# Mutating a minibinder against a Streptomyces NUDIX hydrolase

The target was a NUDIX hydrolase from an unclassified Streptomyces.

Target sequence: MAQNDDIELPAPVRRVGATVLVRDPTGAVLLVKAPRESEWGLPGGVAYEGETVAEAATRDLVEVTGLVRHLTLFAALDLIPAPRGSRSANGFDVVGDGGTLSAEEAARVAVPEGAEDRVAELRWVPLDQVELVAAGLVARRIRQAVAAFEHGQQPLLLNGLVAA

Starting binder sequence: MSDVERFESFLEFFLSSFPASSASGRALYDLAAEILAEIRRSSPEERERLFRSWHNAFLNSLLHLTKKDLVQFADIWLEFAR

Structure prediction before any mutation:
Amino acid sequence: MAQNDDIELPAPVRRVGATVLVRDPTGAVLLVKAPRESEWGLPGGVAYEGETVAEAATRDLVEVTGLVRHLTLFAALDLIPAPRGSRSANGFDVVGDGGTLSAEEAARVAVPEGAEDRVAELRWVPLDQVELVAAGLVARRIRQAVAAFEHGQQPLLLNGLVAA
Amino acid sequence: MSDVERFESFLEFFLSSFPASSASGRALYDLAAEILAEIRRSSPEERERLFRSWHNAFLNSLLHLTKKDLVQFADIWLEFAR
């Protein structure tokens, strides 16, 4: 389309996912399945305009899992480049460190009252089983975030692979 | 190129590109400038010892960015990595 410059098009919607990595004492990862999805992912959601990433991740964690966690550590940023030749904008997923719960805390995690339209199920998934329930991209992101915590690093990822 | 040299180059590119127009963006910009200055005045031994600390401090600050600032950061990083 050869439109002139005086037509102001809306900026492409930039998806910023704000998600949280929460583990139990065995190292299992808390995953969520939405009612219309077949695959599992990290608890989280999208950032509102004006929110910081930490604020968005904290709010969505409460809404999806009922957990109140203070997020001070960044686990990973995953950049999802738009397909070559598309008019879509790049996407971004942030993984914040939600820490490790005690066994007692982990046992009490359940879908919050009123969250059933966002969350069908919550599950503690052992790290070696994440690929069985999450798409490859999401699984790679989770593994890289966990590995980075073990080495005190916060990776920048490209499609779930370490880039920097 | 070593990890600290690549990080130094990234910080130089970031500081020339990032608008620093909000409070959170300015805080990230100032931290980047401080880290770059510390890298430049450090010995090779100090750089090796402190790299993870500098790198982690910078990346943890991304949690305090708004959506707009994070998008600007990510676009700069992608351009640098290209």
């Amino acid at each position: 389309m050869a439109q002139n410059d005086d037509i102001e098009l809306p900026a492409p919607v930039r998806r910023v996912g704000a998600t949280v990595l929460v583990r139990d004492p065995t190292g299992a990862v808390l995953l969520v399945k939405a009612p219309r999805e077949s695959e599992w992912g990290l608890p989280g959601g999208v950032a509102y305009e004006g929110e910081t990433v930490a604020e968005a991740a904290t709010r969505d964690l409460v809404e999806v899992t009922g957990l109140v966690r203070h997020l001070t550590l960044f686990a990973a940023l995953d950049l999802i480049p738009a397909p070559r030749g598309s008019r879509s904008a790049n996407g971004f997923d942030v993984v914040g460190d939600g820490g490790t719960l005690s066994a007692e805390e982990a046992a009490r995690v359940a879908v919050p009252e009123g969250a059933e339209d966002r969350v069908a199920e919550l599950r503690w998934v052992p790290l070696d089983q994440v690929e069985l329930v999450a798409a490859g991209l999401v699984a790679r992101r989770i593994r890289q975030a966990v590995a980075a915590f073990e080495h005190g690093q916060q990776p920048l990822l490209l499609n779930g692979l370490v880039a920097a | 190129m070593s990890d600290v040299e690549r990080f130094e180059s990234f910080l130089e590119f970031f500081l020339s590109s990032f608008p620093a127009s909000s409070a959170s963006g300015r805080a990230l910009y100032d931290l980047a400038a401080e880290i770059l200055a510390e890298i430049r005045r450090s010995s090779p031994e100090e750089r090796e010892r402190l790299f993870r600390s500098w790198h982690n401090a910078f990346l943890n600050s991304l949690l305090h960015l708004t959506k707009k600032d994070l998008v600007q950061f990510a676009d700069i990083w992608l351009e640098f990595a290209r």

Every structure and binding outcome here was computed, and none was measured.

1. The first step made three mutations in the starting binder: p.Phe13Lys, p.Leu59Val and p.His64Pro. Phe13 had no stable target contact, Leu59 lay against target Phe74, Gln154 and Leu156, and His64 grazed target Thr52. Predicted affinity was lower, so the starting binder remained the template, the best design so far. Val59 no longer reached target Leu156, and binder Leu63 lost its backbone hydrogen bonds to target Val53 and Ala54. The neighbouring proline may have distorted the end of binder helix 3.

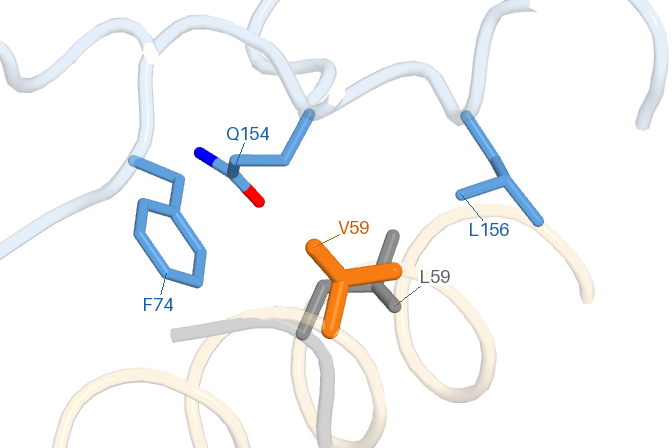
The p.Leu59Val site, with the old side chain in gray, the new one in orange, and target Phe74, Gln154 and Leu156 in blue. Here and below, any dashes link polar atoms that lie close in one sampled model; a bond that most other predictions lack is treated as absent in the text.

2. In binder helix 4, p.Lys67Ala shortened a residue that touched target Val16 and hydrogen-bonded to the backbones of target Arg14 and Glu51. This was predicted to improve binding, and the design became the template. Ala67 kept the Val16 contact but neither hydrogen bond. Holding a long, charged side chain near target Arg14 may have cost more than those bonds returned.

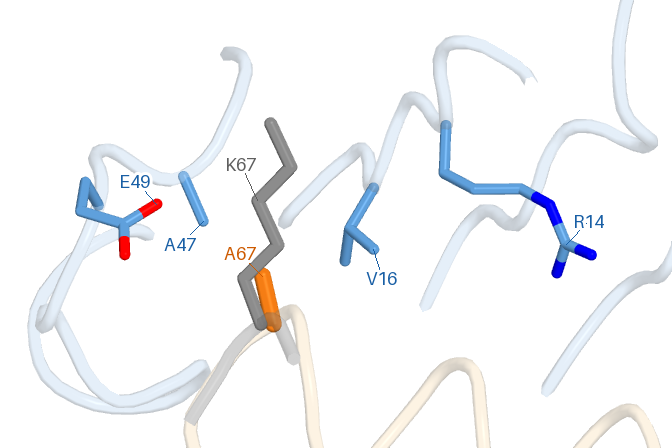
Binder p.Lys67Ala beside target Arg14, Val16, Ala47 and Glu49.

3. This step combined p.Leu59Val, p.His64Pro and p.Val71Ile. Leu59 had contacted target Phe74 and Gln154, His64 had brushed target Thr52, and Val71 had met target Arg14 and Phe92. The modelled interface deteriorated, and the template stayed. Val59 exchanged target Phe74 for Leu156, while Ile71 exchanged target Phe92 for Val16. Binder Leu63 again lost its backbone bond to target Val53, adding to the suspicion of proline without isolating it.

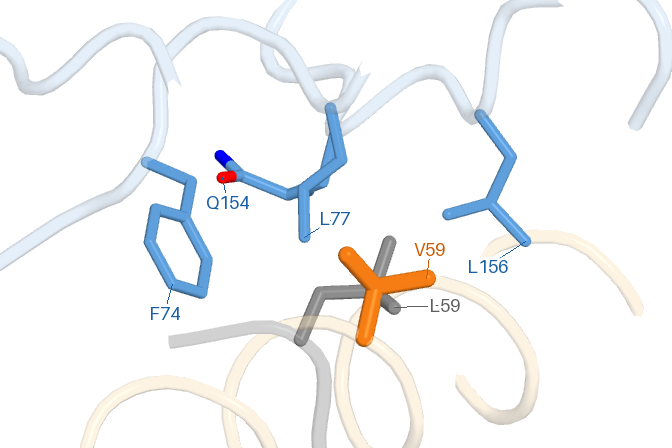
Binder p.Leu59Val with target Phe74, Leu77, Gln154 and Leu156.

4. Next came p.Arg52Ser, p.Trp77Phe and p.Ala81Phe. Arg52 had hydrogen-bonded to the target His151 backbone, Trp77 had rested on target Leu156, and Ala81 had lacked a steady partner. The set was expected to reduce affinity and was dropped. Both phenylalanines reached target Ala163 and Ala164, and Phe77 also touched target Leu79 and Leu156. Ser52, however, lost contact with the target, which may have outweighed the added packing.

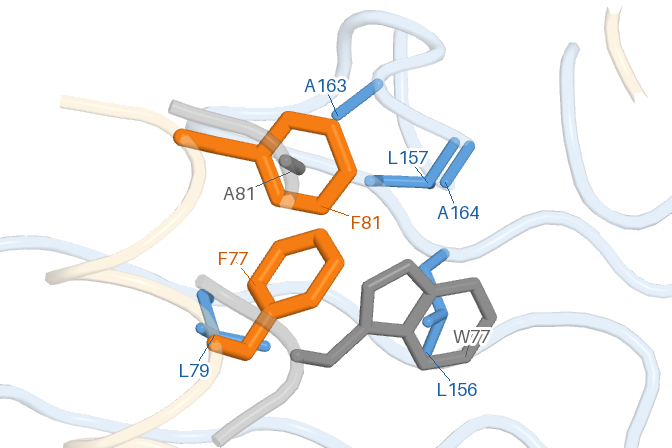
Binder p.Trp77Phe and p.Ala81Phe near target Leu79, Leu156, Ala163 and Ala164.

5. The mutations p.Arg52Glu, p.Leu70Met and p.Phe73Ala replaced the arginine bonded to target His151, a leucine against target Val16 and Val53, and a ring against target Leu77. The modelled interaction got weaker, leaving the template unchanged. Met70 met target Val53, Phe74 and Leu77, but Ala73 had no stable contact and Glu52 only skimmed target Gly152 and Gln153. Losing both a hydrogen-bond donor and an aromatic contact was a plausible cause.

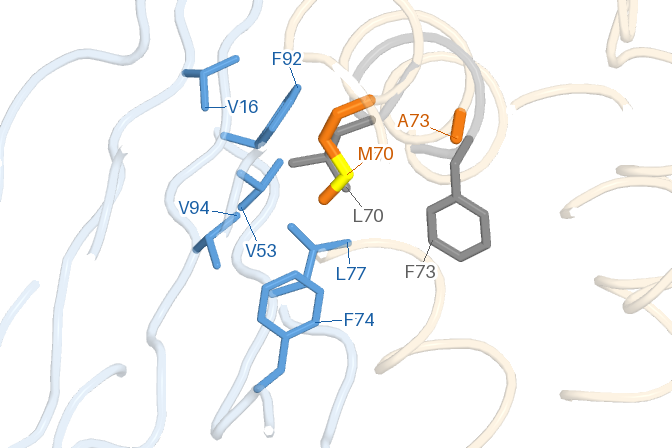
Binder p.Leu70Met and p.Phe73Ala among target Val16, Val53, Phe74 and Leu77.

6. Helix 4 received p.Leu70Val, p.Phe73Ile and p.Ala74Ser. Leu70 had touched target Val16 and Val53, Phe73 target Leu77, and Ala74 target Phe92. Predicted affinity was far lower, and none of the three was kept. Val70 held only target Val53, Ile73 had no steady partner, and Ser74 put a polar group against target Phe92. Together they probably covered this hydrophobic surface poorly.

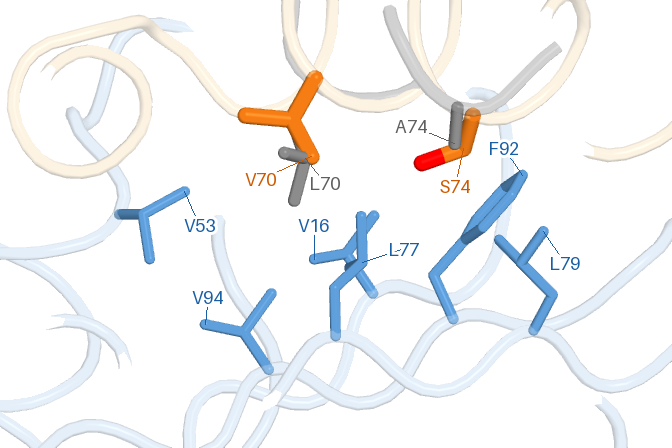
Binder p.Leu70Val and p.Ala74Ser facing target Val16, Val53, Leu77 and Phe92.

7. Here p.Ala23Glu accompanied p.Ala67Lys and p.Val71Ala. Ala23 had no regular target contact, Ala67 touched target Val16, and Val71 lay on target Arg14 and Phe92. The combination was predicted to impair binding and was set aside. The new residues kept the same partners, but binder Leu70 lost target Val53. The result agreed with the preference for alanine over lysine in step 2, although the other mutations may have contributed.

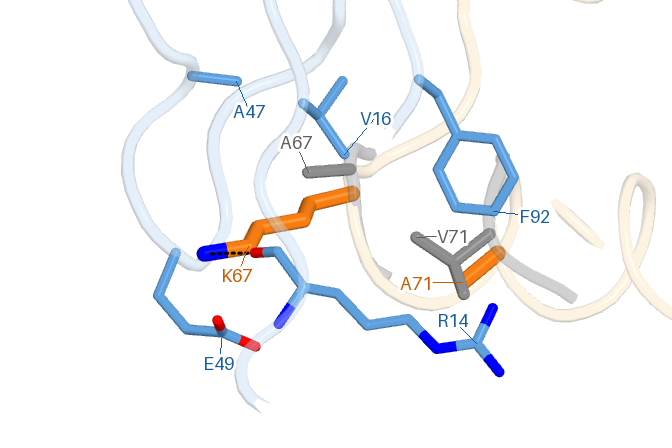
Binder p.Ala67Lys and p.Val71Ala with target Arg14, Val16 and Phe92.

8. This step introduced p.Leu28Gln, p.Ala74Gly and p.Ala81Ile. Of the old residues, only Ala74 had a steady contact, with target Phe92. The modelled interface improved, and all three entered the template. Gln28 stayed off the interface, Gly74 grazed target Leu79 and Phe92, and Ile81 reached target Leu158. Binder Leu63, Ala67 and Leu70 gained target Ala54, Val13 and Leu77, respectively, while binder Asp75 lost its salt bridge to target Arg14. Helix 4 may have settled into a better hydrophobic fit.

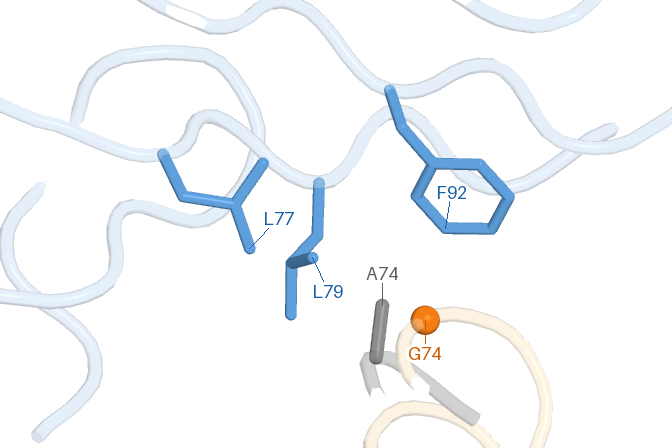
Binder p.Ala74Gly opposite target Leu77, Leu79 and Phe92.

9. The template then received p.Arg52Lys, p.Ala67Leu and p.Trp77Phe. Arg52 had only brushed target Gln153, Ala67 had touched target Val13 and Val16, and Trp77 had covered target Leu79 and Leu156. Predicted affinity was about the same, so the template stood. Lys52 bonded to the target His151 backbone, Phe77 added target Ala163 and Ala164, and Leu67 traded target Val16 for Ala47, Tyr48 and Val53. Losses elsewhere, including binder Leu70's contact with target Leu77, may have offset these gains.

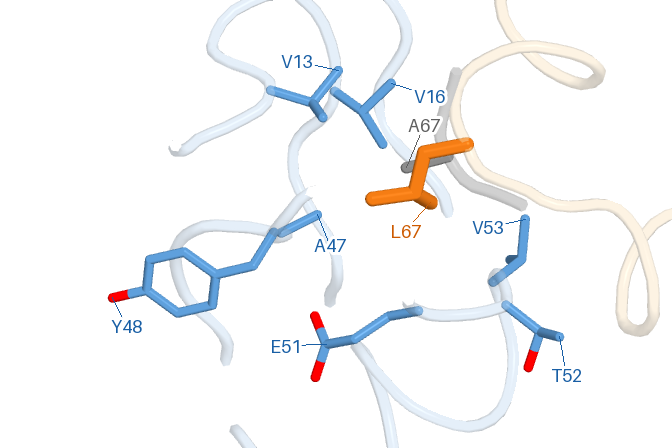
Binder p.Ala67Leu amid target Val13, Val16, Ala47, Tyr48 and Val53.

10. The next mutations were p.Asn56Val, p.Thr66Ser and p.Val71Asp. Asn56 had bonded to the target Gly152 backbone, Thr66 had skimmed target Gly50 through Val53, and Val71 had touched target Arg15 and Phe92. The modelled interaction got weaker, and the design was discarded. Ser66 remained peripheral, Val56 touched target Gln154 without a hydrogen bond, and Asp71 formed a salt bridge with target Arg15 but left Phe92. The new charge pair apparently could not repay the lost bonding and packing.

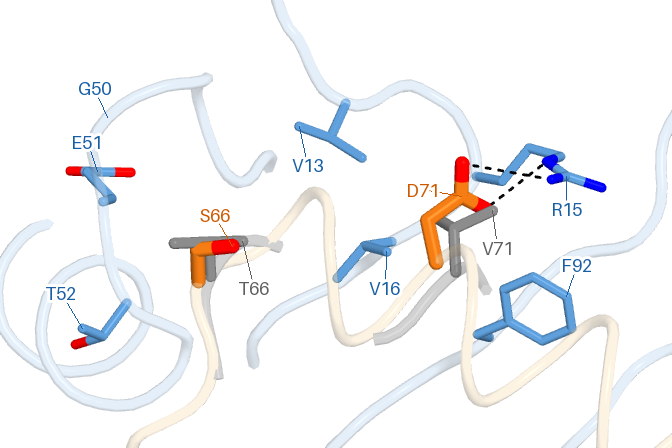
Binder p.Val71Asp and p.Thr66Ser near target Val13, Arg15, Glu51, Thr52 and Phe92.

11. On its own, p.Leu62Phe enlarged a helix 3 residue that rested on target Phe74. It was expected to reduce affinity, so leucine stayed. Phe62 reached target Leu77 as well as Phe74, while binder Asp75 lost its contact with target Phe92. The ring may have crowded the neighbouring helix, though the contacts gave no clear explanation.

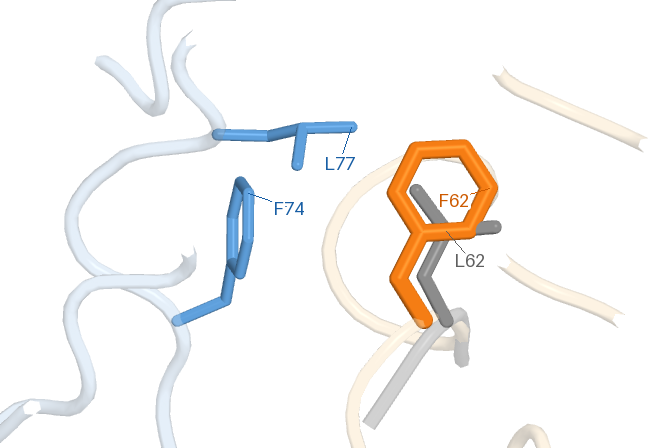
Binder p.Leu62Phe beside target Phe74 and Leu77.

12. This step brought together p.Arg52Phe, p.Val71Met and p.Asp75Glu. Arg52 had grazed target Gln153, Val71 had met target Arg15 and Phe92, and Asp75 had bonded to target Arg15 and Asn90 while touching Phe92. Predicted binding hardly changed, and the template was retained. Phe52 lay against target Gln153 and Met71 against target Val13, Arg15 and Val16, but Glu75 kept only target Asn90. Binder Ile81 also lost target Leu158, so gains and losses seemingly cancelled.

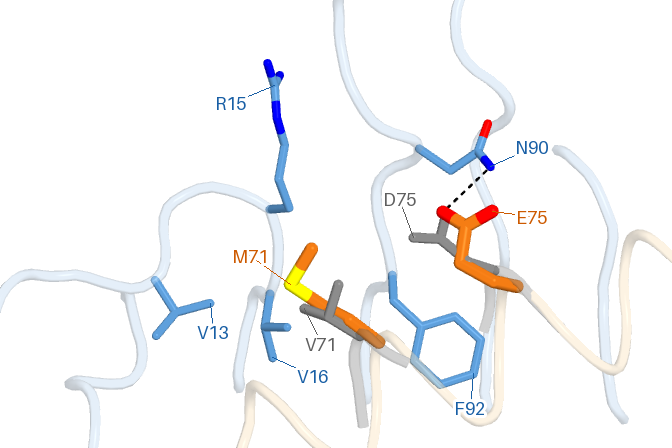
Binder p.Val71Met and p.Asp75Glu with target Val13, Arg15, Val16, Asn90 and Phe92.

13. Here p.Arg52Lys and p.Trp77Phe were joined by p.Leu59Val. Arg52 had lightly touched target Gln153, Leu59 had contacted target Phe74, and Trp77 had met target Leu79 and Leu156. The trio was expected to enhance affinity and was carried forward. Lys52 bonded to the target His151 backbone, Val59 added target Leu156, and Phe77 added target Ala163 and Ala164. Binder His55 and Asn56 gained bonds to the target Gln154 backbone. Step 9 had shown most of these gains, so the difference probably lay in adding Val59, keeping Ala67, or both.

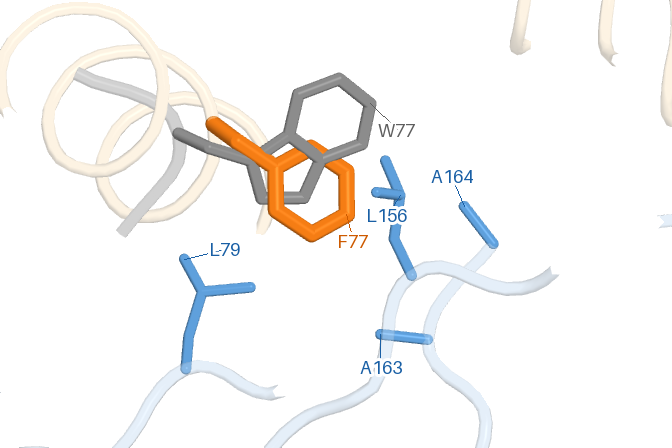
Binder p.Trp77Phe against target Leu79, Leu156, Ala163 and Ala164.

14. The mutation p.Leu63Phe changed a residue that lay on target Leu73 and Phe74 and shared backbone hydrogen bonds with target Val53 and Ala54. The modelled interaction was about as strong as before, and the template kept leucine. Phe63 touched a wider patch, including target Ala57, Leu71, Val94 and Gly96, but lost the Val53 bond. The extra packing may merely have paid for that loss.

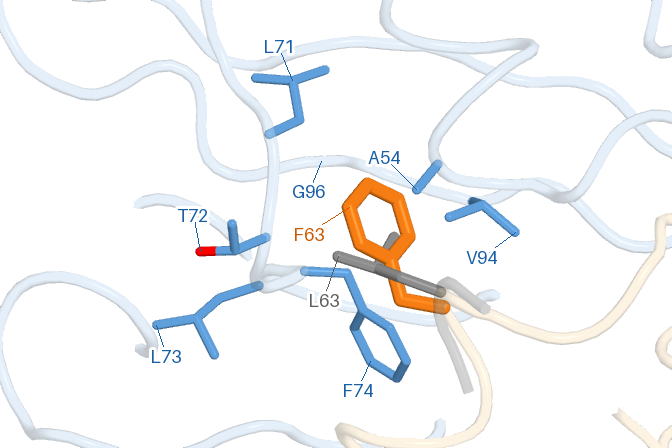
Binder p.Leu63Phe among target Ala54, Leu71, Leu73, Phe74 and Val94.

15. Next were p.Ser61Gln, p.Val71Ile and p.Gln72Asn. Val71 had rested on target Phe92, while the other two lacked stable target contacts. Predicted affinity was higher, making this the template. Gln61 and Asn72 remained off the interface, Ile71 spanned target Val16 and Phe92, and binder Leu70 gained target Val94. Fuller hydrophobic packing was a likely reason, although isoleucine was not tested alone and had also appeared in step 3, where proline may have masked a benefit.

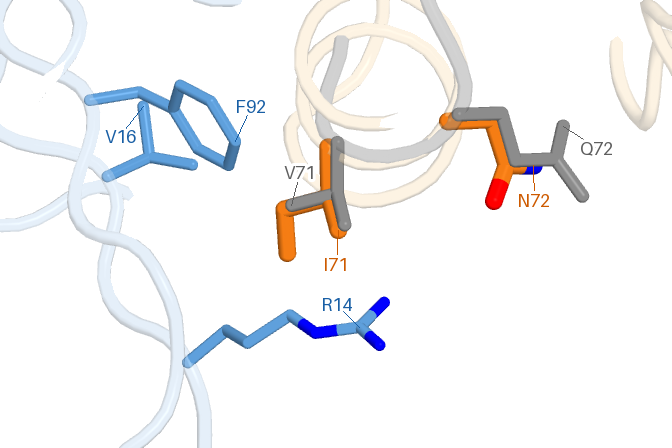
Binder p.Val71Ile and p.Gln72Asn near target Arg14, Val16 and Phe92.

16. With p.Ala67Tyr, an aromatic side chain replaced an alanine that touched target Val16 and shared a backbone bond with target Glu51. The modelled interface deteriorated sharply, and alanine stayed. Tyr67 kept both contacts and added target Ala47 and Glu49. However, binder Asn56 lost its bond to the target Gln154 side chain, and binder Leu70 lost target Val94. The bulky ring may have shifted the whole binder.

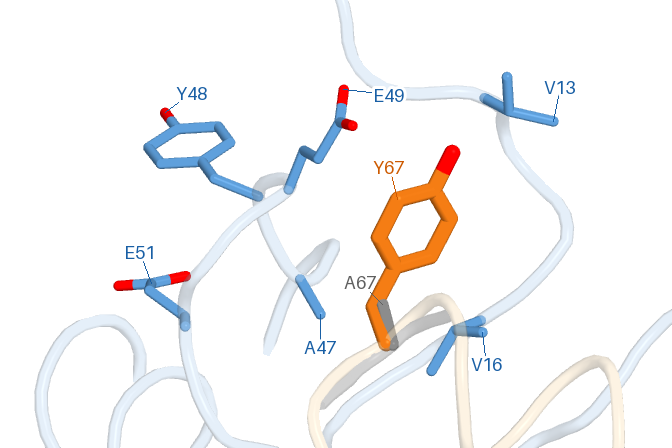
Binder p.Ala67Tyr beside target Val16, Ala47, Glu49 and Glu51.

17. In helix 3, p.Asn56Asp altered a residue hydrogen-bonded to the backbones of target Gly152 and Gln154 and to the Gln154 side chain. The mutation was predicted to impair binding and was not adopted. Asp56 still touched target Gln154 but made none of those bonds. Aspartate is similar in size but lacks the amide's hydrogen-bond donor, which probably explained the loss.

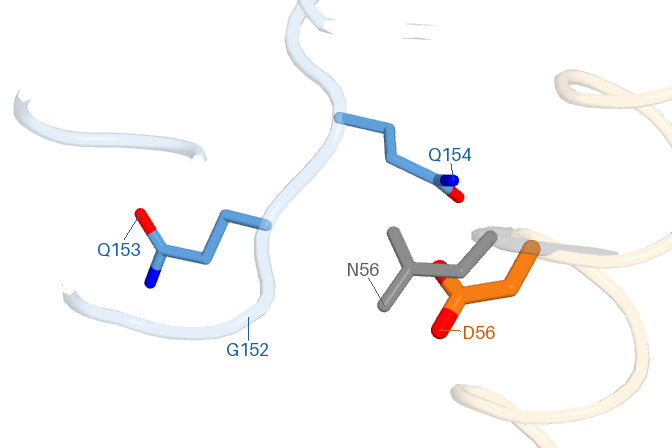
Binder p.Asn56Asp along target Gly152, Gln153 and Gln154.

18. The mutation p.Leu78Tyr replaced a leucine nestled among target Leu79, Pro81, Asn90 and Phe92. Predicted affinity was essentially unchanged, and the template stayed. Tyr78 kept target Leu79 and Pro81 but exchanged Asn90 and Phe92 for Leu158, while binder Phe77 lost target Leu79. The ring appeared to redistribute the packing without improving it.

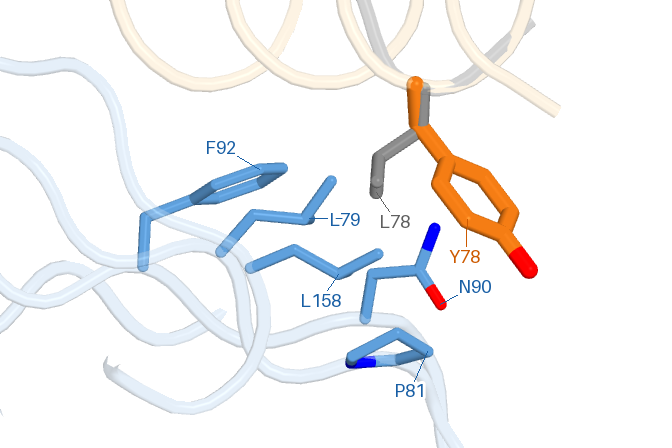
Binder p.Leu78Tyr with target Leu79, Pro81, Asn90, Phe92 and Leu158.

The best design overall came from step 15, and its predicted affinity was far higher than the starting binder's. It carried p.Leu28Gln, p.Arg52Lys, p.Leu59Val, p.Ser61Gln, p.Lys67Ala, p.Val71Ile, p.Gln72Asn, p.Ala74Gly, p.Trp77Phe and p.Ala81Ile.

Final binder sequence: MSDVERFESFLEFFLSSFPASSASGRAQYDLAAEILAEIRRSSPEERERLFKSWHNAFVNQLLHLTAKDLINFGDIFLEFIR

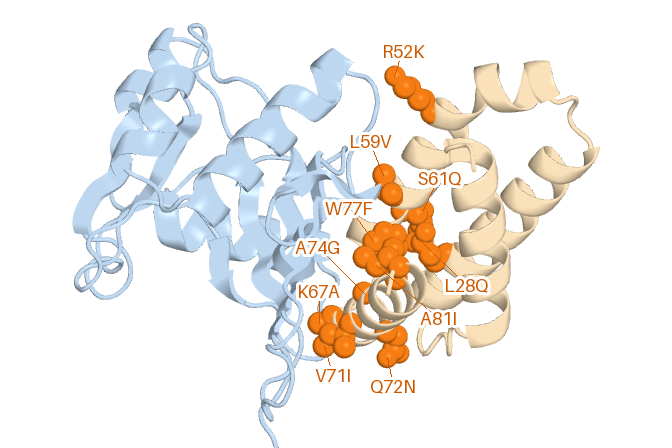
The whole final complex, with the target in pale blue, the binder in pale orange, and side chains that differ from the start as orange spheres.

Against the target loop running from His151 to Gln154, the predictions favored hydrogen-bond donors in binder helix 3. Asn56 had the clearest support, alongside Lys52 and His55. Further along, binder Val59, Leu62 and Leu63 covered target Phe74, and phenylalanine at 62 or 63 brought no advantage. The binder backbone at 63, 65 and 67 bonded to target Glu51, Val53 and Ala54.

In helix 4, the predictions favored hydrophobic side chains over the target's strands: binder Leu70 and Ile71 near target Val16, Phe92 and Val94, and binder Phe73, Phe77, Leu78 and Ile81 across target Leu77, Leu79, Leu156 and Leu158. Small residues suited binder positions 67 and 74. Alanine at 67 was supported by single mutations, whereas most other preferences came from combined changes.

The predictions argued against lysine or tyrosine at binder position 67, aspartate at 56 and phenylalanine at 62. Less directly, they disfavored proline at 64, alanine or aspartate at 71, and smaller side chains at 70 and 73. A larger side chain with more contacts was often no better when existing bonds or packing were lost elsewhere.